# Fitting a minibinder to an EthD domain-containing protein

How does a binder grip a surface that offers few large side chains to hold? This site on an EthD domain-containing protein from Actinomycetes combines a helix rich in alanine and glycine with a long loop that mixes exposed backbone, nonpolar groups and charges. An 81-residue minibinder must meet both kinds of surface, mainly through its second and third helices. All structures and binding effects here are computed; none of these binders has been made or tested.

Target sequence: MTEILLLVRSAAASPEVEDEYNAWYDEVHVPQILERVPGVTSARRYRLADAQLTPADKLPVAYLAEYRIETDDPAASAAALGAALTDGTLDMSRTIARPEILFYRPV

Starting binder: LNRRQIRYKRQLREVARRIRRLVRENDDDSAQQGKYFVMVIEEVVEDDSLSAEALRTYLRYFRANLESMTEYVERLKAAAQ

Modelled complex:
């Protein structure tokens, strides 16, 4: 067993749906990931702070979801997440856009 | 590119075409997420720096994803009767 980090950056599809996006993310998506994706032990969401050391035109999409996953097979964990996103395991929303999904392992 | 890299890229393109078809044919919020996986495959296929081993890993992953999406879409079609 090792702990890996899952970071998901994303944005609302438009400013008009941002409240719906955040509500879905906080009330549906994160709870379902914790419940239904094997090995996920914690979750937390962040948005870009006002203060940055990166120029404004180089900033990524505004939201970050951070998950910790306990696993003995990181490749299987990534596959399980990918399947869950597209096979009805998670109740997805069209209000999410531009997801970037990254897995980090310990050094 | 060696012969394995070319073959794996060709197979990845086929997987992307099949995922794209599932996305196009199914107005379902989960199935629609497949469009982002198609984008990843397209970037992987165009990246000539990836080893044959890396490409094989992506291919196994996206084939499994395509299989699970196909099964899900078939359940959606059955439920619609």
């Amino acid at each position: 067993m090792t702990e890996i980090l899952l970071l998901v950056r994303s944005a609302a599809a438009s400013p008009e749906v941002e409240d719906e996006y955040n509500a879905w993310y906080d009330e549906v998506h994160v709870p379902q990931i914790l419940e239904r994706v094997p090995g996920v032990t914690s979750a937390r969401r962040y948005r870009l702070a006002d203060a940055q050391l990166t120029p404004a035109d180089k900033l990524p999409v505004a939201y970050l979801a951070e998950y910790r996953i306990e696993t003995d097979d990181p490749a299987a964990s990534a596959a399980a997440l990918g399947a869950a996103l597209t096979d009805g395991t998670l109740d997805m929303s069209r209000t999410i856009a531009r997801p970037e999904i990254l897995f980090y392992r310990p050094v | 590119l060696n012969r394995r890299q070319i073959r794996y890229k060709r197979q990845l393109r086929e997987v992307a075409r099949r995922i794209r078809r599932l996305v196009r044919e199914n107005d379902d919020d989960s199935a629609q997420q497949g469009k982002y996986f198609v984008m990843v495959i397209e970037e992987v296929v165009e990246d000539d720096s990836l080893s044959a081993e890396a490409l094989r890993t992506y291919l196994r992953y996206f084939r499994a994803n395509l299989e699970s999406m196909t099964e899900y879409v078939e359940r959606l079609k059955a439920a619609a009767q």

Each candidate is built from and compared with the reference, the best design so far, which is initially the starting binder. Substitutions are always in the binder, and carry forward only when a candidate becomes the reference.

## The binder's aromatic side chains

The first candidate combines D29E and F37R, and the modelled interaction gets much weaker. In the reference, binder Asp29 lies against target Met92 and forms a salt bridge with Arg94, while binder Phe37 covers target Gly82, Leu85 and Thr86. The candidate cannot be placed reliably. Burying arginine's charge on that uncharged patch may be costly, but the two substitutions cannot be judged separately.

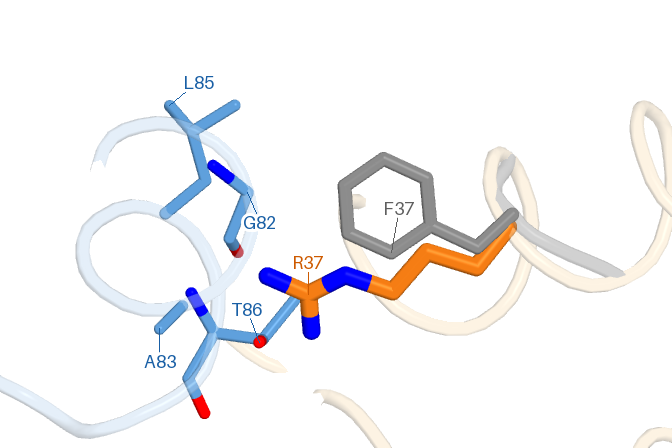
F37R overlaid on the reference pose, with the old side chain gray, the new one orange, and target Gly82, Ala83, Leu85 and Thr86 blue. Throughout, dashed lines are the polar contacts of just the one model drawn; the discussion ignores those that don't recur across predictions.

Y72S, in helix 3, is predicted to be very harmful. The tyrosine rests on Asp87 and Gly88 of the target loop, and with serine no dependable binding arrangement emerges. A broad ring can lie across backbone left exposed by glycine, coverage that serine is probably too small to supply.

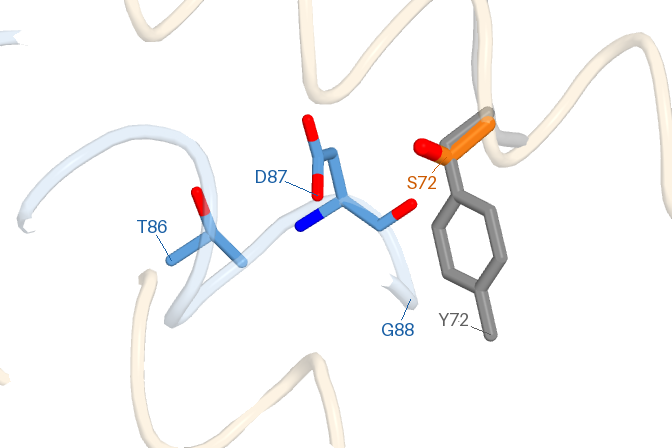
Y72S overlaid on the reference pose, beside target Thr86, Asp87 and Gly88.

With Y36V, in helix 2, the modelled interaction weakens sharply. Both side chains touch target Pro99, and binder Ser68 even gains a hydrogen bond to target Asp87. These contacts do not explain the loss, although aromatic rings generally stack well against proline in a way valine cannot.

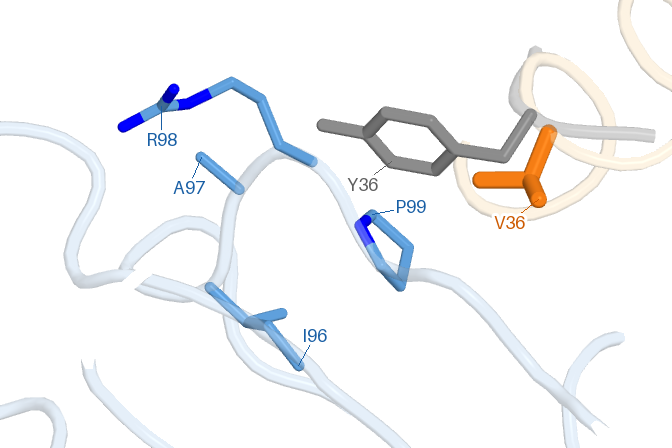
Y36V beside target Ile96, Ala97, Arg98 and Pro99.

## Around target Arg94

D27E, in the loop before helix 2, is predicted to be harmful. Aspartate forms a salt bridge with target Arg94, whereas glutamate only grazes it, and several other contacts rearrange. Since the charge is unchanged, the extra methylene probably puts the carboxylate out of position.

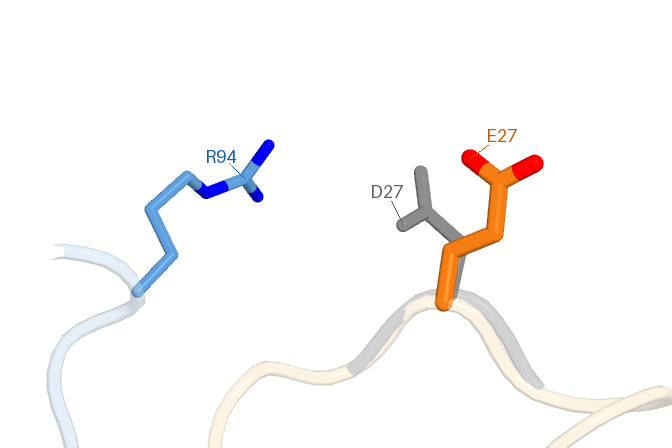
D27E next to target Arg94.

At the same position, D27Q makes the modelled interaction much weaker. The salt bridge gives way to a hydrogen bond from the binder's backbone to target Arg94. Glutamine has glutamate's length without its charge, which suggests a penalty for each departure from aspartate.

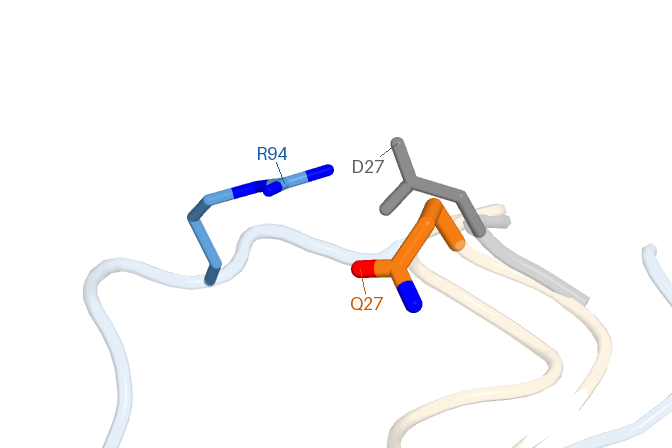
D27Q next to target Arg94.

The prediction for D29G, in helix 2, is strongly harmful. Glycine gives up aspartate's packing on target Met92 and its salt bridge with Arg94. Binder Ser30 also loses its hydrogen bond to the backbone of target Leu90. New contacts elsewhere apparently fail to compensate, and glycine's flexibility may also loosen the helix.

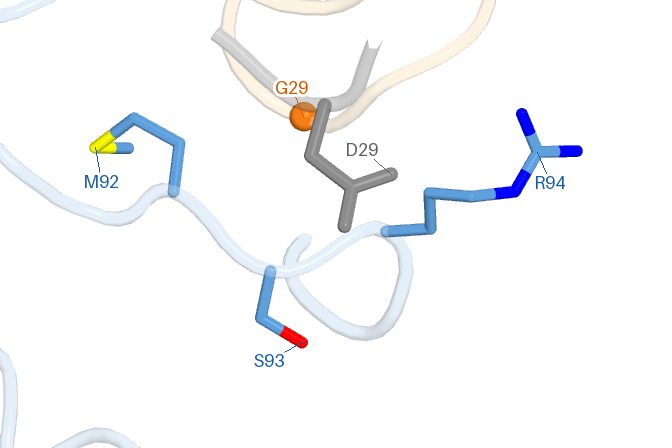
D29G with target Met92, Ser93 and Arg94.

D27N weakens the modelled interaction. Asparagine hydrogen-bonds to target Arg94 through both side chain and backbone, but the salt bridge is gone, and binder Asn65 changes partners on the target helix. The variants at position 27 suggest that length and charge both matter: altering either is harmful, and altering both is more so.

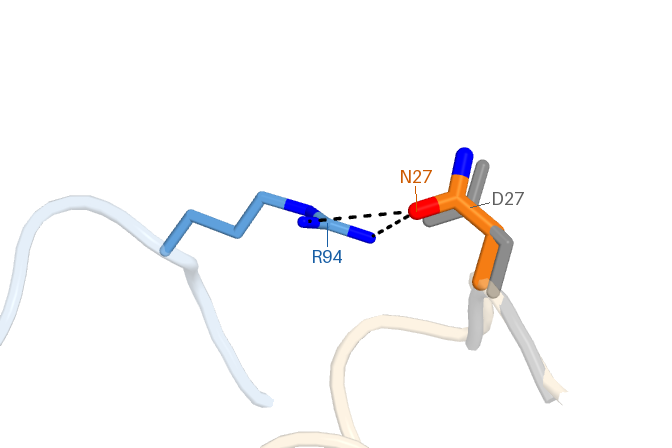
D27N next to target Arg94.

## Along the target helix

Together, F37N and Y61W are predicted to be very harmful. In the reference, binder Phe37 covers the patch around target Gly82, and binder Tyr61, in helix 3, sits on target Ala78 and Ala79. The candidate has no trustworthy docked position. Lost nonpolar coverage at 37, added bulk at 61, or both could be responsible.

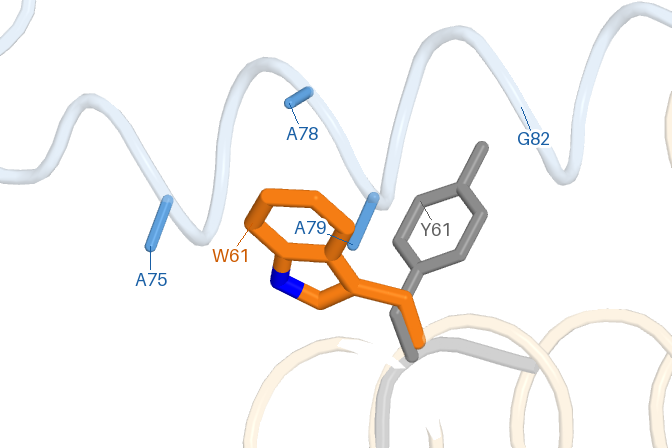
Y61W overlaid on the reference pose, with target Ala75, Ala78, Ala79 and Gly82.

G34I, in helix 2, leaves the modelled interaction far weaker. The glycine only brushes target Thr86, and with isoleucine the binder's placement becomes uncertain. Little contact need not mean spare room: glycine may be what lets this helix approach the target so closely.

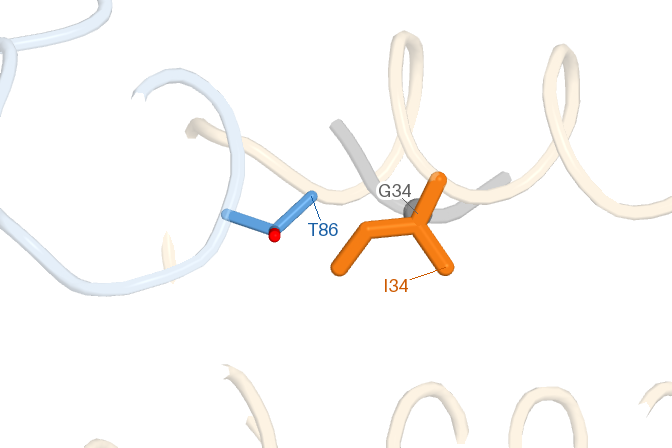
G34I beside target Thr86.

N65I, in helix 3, makes the modelled interaction far stronger. Asparagine hydrogen-bonds to target Thr86 and the backbone of Gly82, whereas isoleucine simply packs against Gly82. An amide must shed water to make buried hydrogen bonds, so a nonpolar side chain may cover this spot more cheaply. Elsewhere, binder Phe37 reaches target Ile101, binder Arg60 pairs with target Asp73, and target Asp87 gains a hydrogen bond from binder Ser68 while losing its backbone bond to binder Arg75. This candidate becomes the reference.

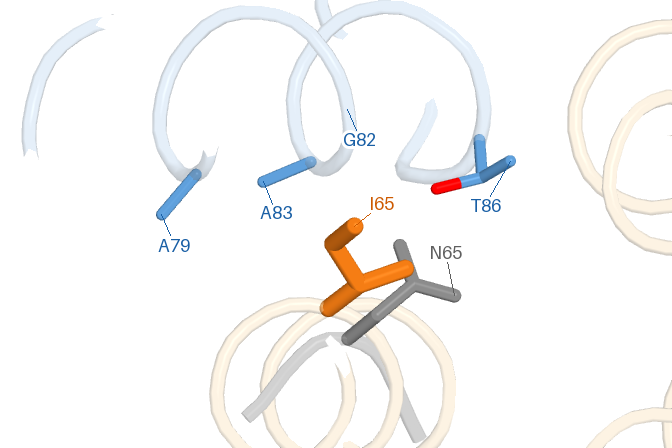
N65I facing target Ala79, Gly82, Ala83 and Thr86.

On that background, R60N in helix 3 is predicted to be harmless, leaving the interaction about the same. Asparagine makes no lasting target contact, so the salt bridge to target Asp73 disappears, as does the packing of binder Tyr61 on target Ala79. The bridge seems to contribute little. The reference keeps Arg60.

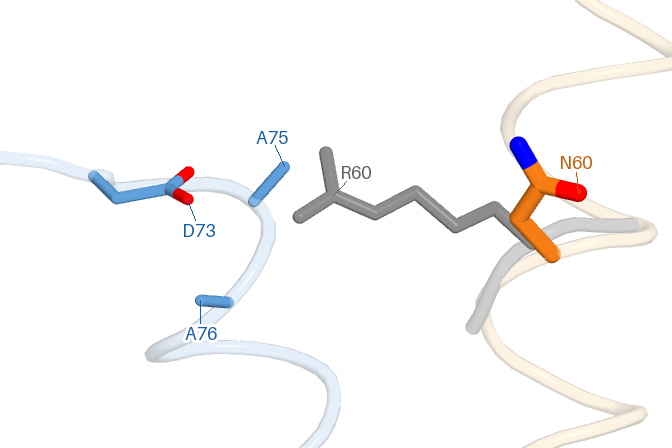
R60N near target Asp73, Ala75 and Ala76.

The modelled interaction gets much weaker with S68L, also in helix 3. Serine touches and hydrogen-bonds to target Asp87; leucine lies against target Ala83 instead. Binder Phe37, Arg60 and Tyr61 lose contacts too, suggesting that the larger side chain disturbs how the binder sits.

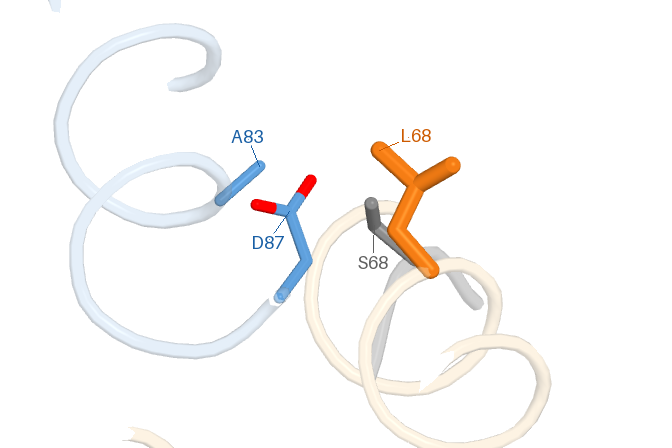
S68L with target Ala83 and Asp87.

Y61W on its own is predicted to be very harmful. Where tyrosine touches target Ala79, tryptophan spreads over Ala75, Ala78 and Ala79 and hydrogen-bonds to the Ala75 backbone. However, binder Phe37 leaves target Ile101, and the Arg60 salt bridge to target Asp73 breaks. The contacts do not clearly account for so large a loss, though the bulky indole may be hard to accommodate.

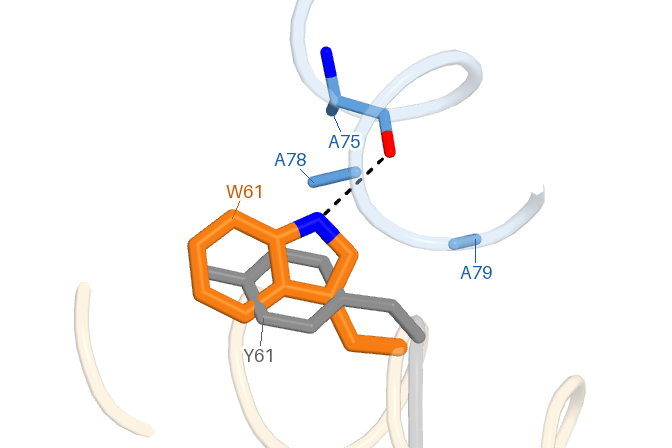
Y61W against target Ala75, Ala78 and Ala79.

With F37I, the modelled interaction gets weaker. Phenylalanine packs against target Gly82, Thr86 and Ile101, while isoleucine scarcely reaches Gly82 and Thr86. Being nonpolar appears insufficient here, probably because the position needs the reach and flat face of a ring.

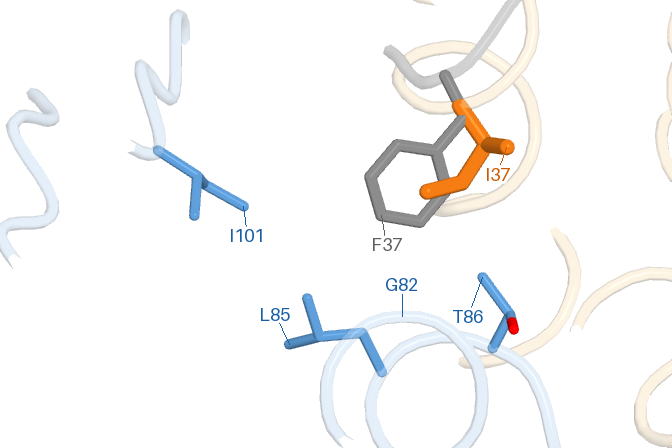
F37I with target Gly82, Leu85, Thr86 and Ile101.

## The target loop and its charges

Y72E is predicted to do substantial harm. Glutamate still touches target Asp87 but loses tyrosine's contact with Gly88, and it brings like charges together. Repulsion may contribute, although the earlier result with uncharged serine points to the missing ring as a shared cause.

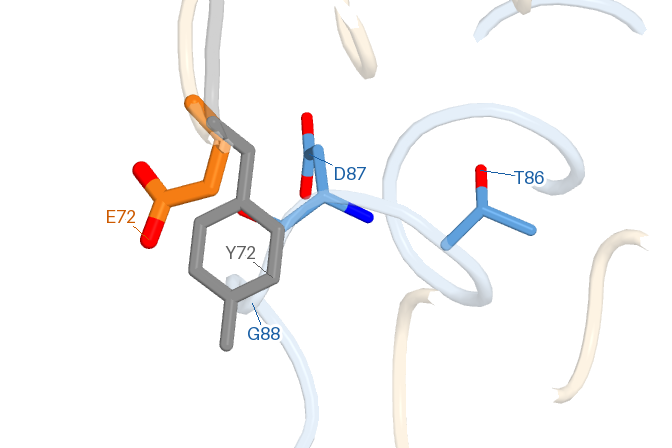
Y72E beside target Thr86, Asp87 and Gly88.

Pairing D29Q with R60E weakens the modelled interaction. Binder Gln29 keeps the packing on target Met92 and Arg94 but not the salt bridge. Binder Glu60 has no stable partner in place of target Asp73, and binder Phe37 loses target Ile101. The tolerance of R60N casts suspicion on D29Q, but an acid near Asp73 could carry its own cost.

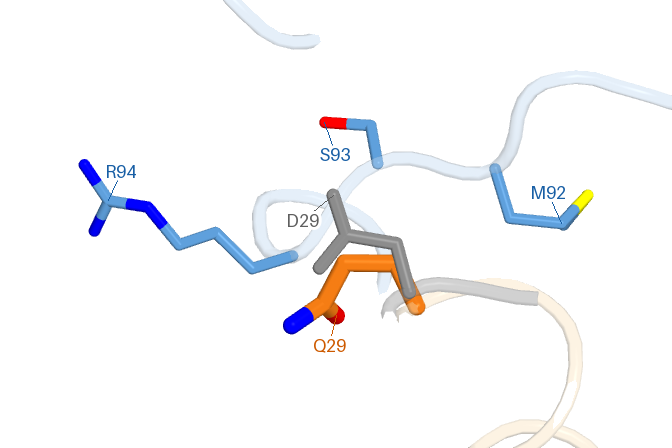
D29Q with target Met92, Ser93 and Arg94.

Pairing I6R with V40D strengthens the modelled interaction. Position 6, in helix 1, has no persistent target contact before or after. In helix 2, Val40 has none either, but Asp40 forms a salt bridge with target Arg98. Binder Gln33 and Tyr36 gain hydrogen bonds to the backbone of target Ser93 and Ile96, respectively, and Tyr36 also meets target Ala97. The binder's Phe37 and Arg60 lose their contacts with target Ile101 and Asp73. The new charge pair is a plausible explanation, but neither substitution is tested alone. Both enter the reference.

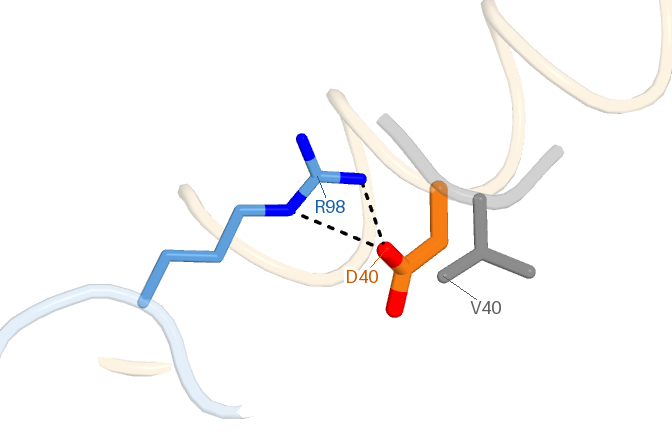
V40D next to target Arg98.

S30Y, in helix 2, is predicted to be very harmful. In the current reference, the serine hydrogen-bonds to the backbone of target Leu85, Thr86, Asp87 and Gly88, where helix turns into loop. With tyrosine, no reliable complex is obtained. Serine seems to cap the end of the target helix, in a space unlikely to admit a ring.

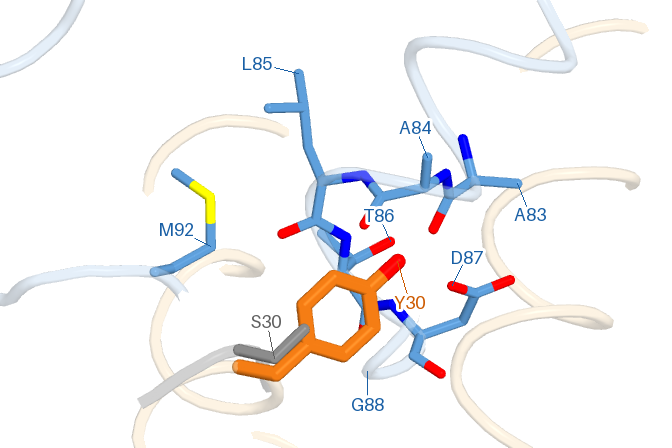
S30Y beside target Ala83 through Gly88 and Met92.

## The target's alanine patch

Y61I is predicted to be helpful. Tyrosine touches only target Ala75 in this reference, whereas isoleucine settles across Ala75, Ala78 and Ala79. Binder Ser30 and Ser68 gain packing on target Thr86 and Ala83, respectively, and binder Arg60 rejoins target Asp73, although binder Phe37 loses target Leu85. Tryptophan reaches the same alanines in an earlier background and fares badly, so a compact fit probably matters more than contact alone. This candidate becomes the reference.

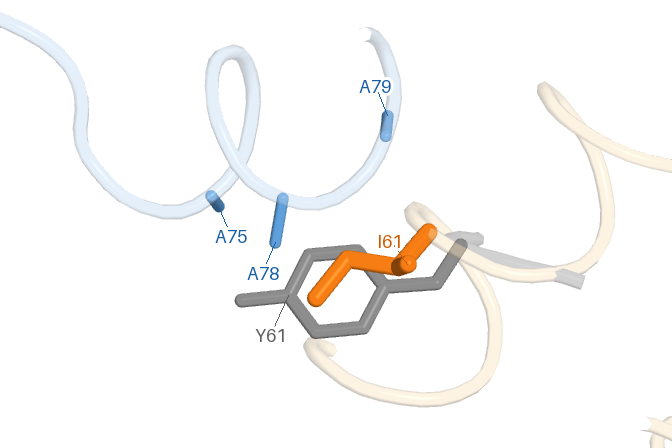
Y61I against target Ala75, Ala78 and Ala79.

## The interface as a whole

The best design overall carries I6R, V40D, Y61I and N65I. Its modelled interaction is far stronger than that of the starting binder, and its interface is predicted with confidence.

Final binder: LNRRQRRYKRQLREVARRIRRLVRENDDDSAQQGKYFVMDIEEVVEDDSLSAEALRTYLRIFRAILESMTEYVERLKAAAQ

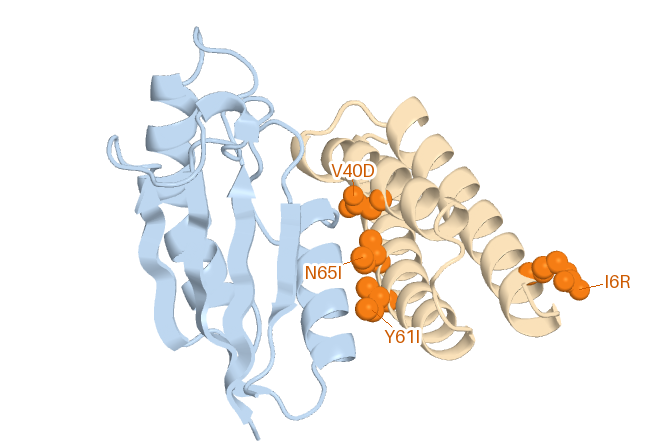
The final complex, with the target pale blue, the binder pale orange, and side chains that differ from the start as orange spheres.

Against the target helix, the predictions favor nonpolar side chains of the right shape: isoleucine at binder positions 61 and 65, over the alanines and Gly82, and phenylalanine at 37, over Gly82 and Thr86. Nearby, they favor keeping binder Ser30, Gly34 and Ser68 small, with the serines available for hydrogen bonds.

Along the target loop, they favor tyrosine at binder position 72, on Asp87 and Gly88, and at 36, on Pro99. Acids suit the target's arginines: binder Asp27 and Asp29 pair with Arg94, while binder Asp40 and Glu43 pair with Arg98. The case for the latter group is less direct, since Asp40 arrives with another substitution and Glu43 is never varied. The salt bridge from binder Arg60 looks dispensable.

The predictions argue against bulky residues at binder positions 30, 34 and 68, tryptophan at 61, and removing the rings at 36, 37 or 72. They also discourage replacing the aspartates that face Arg94, where even the change to glutamate at position 27 is predicted to be harmful.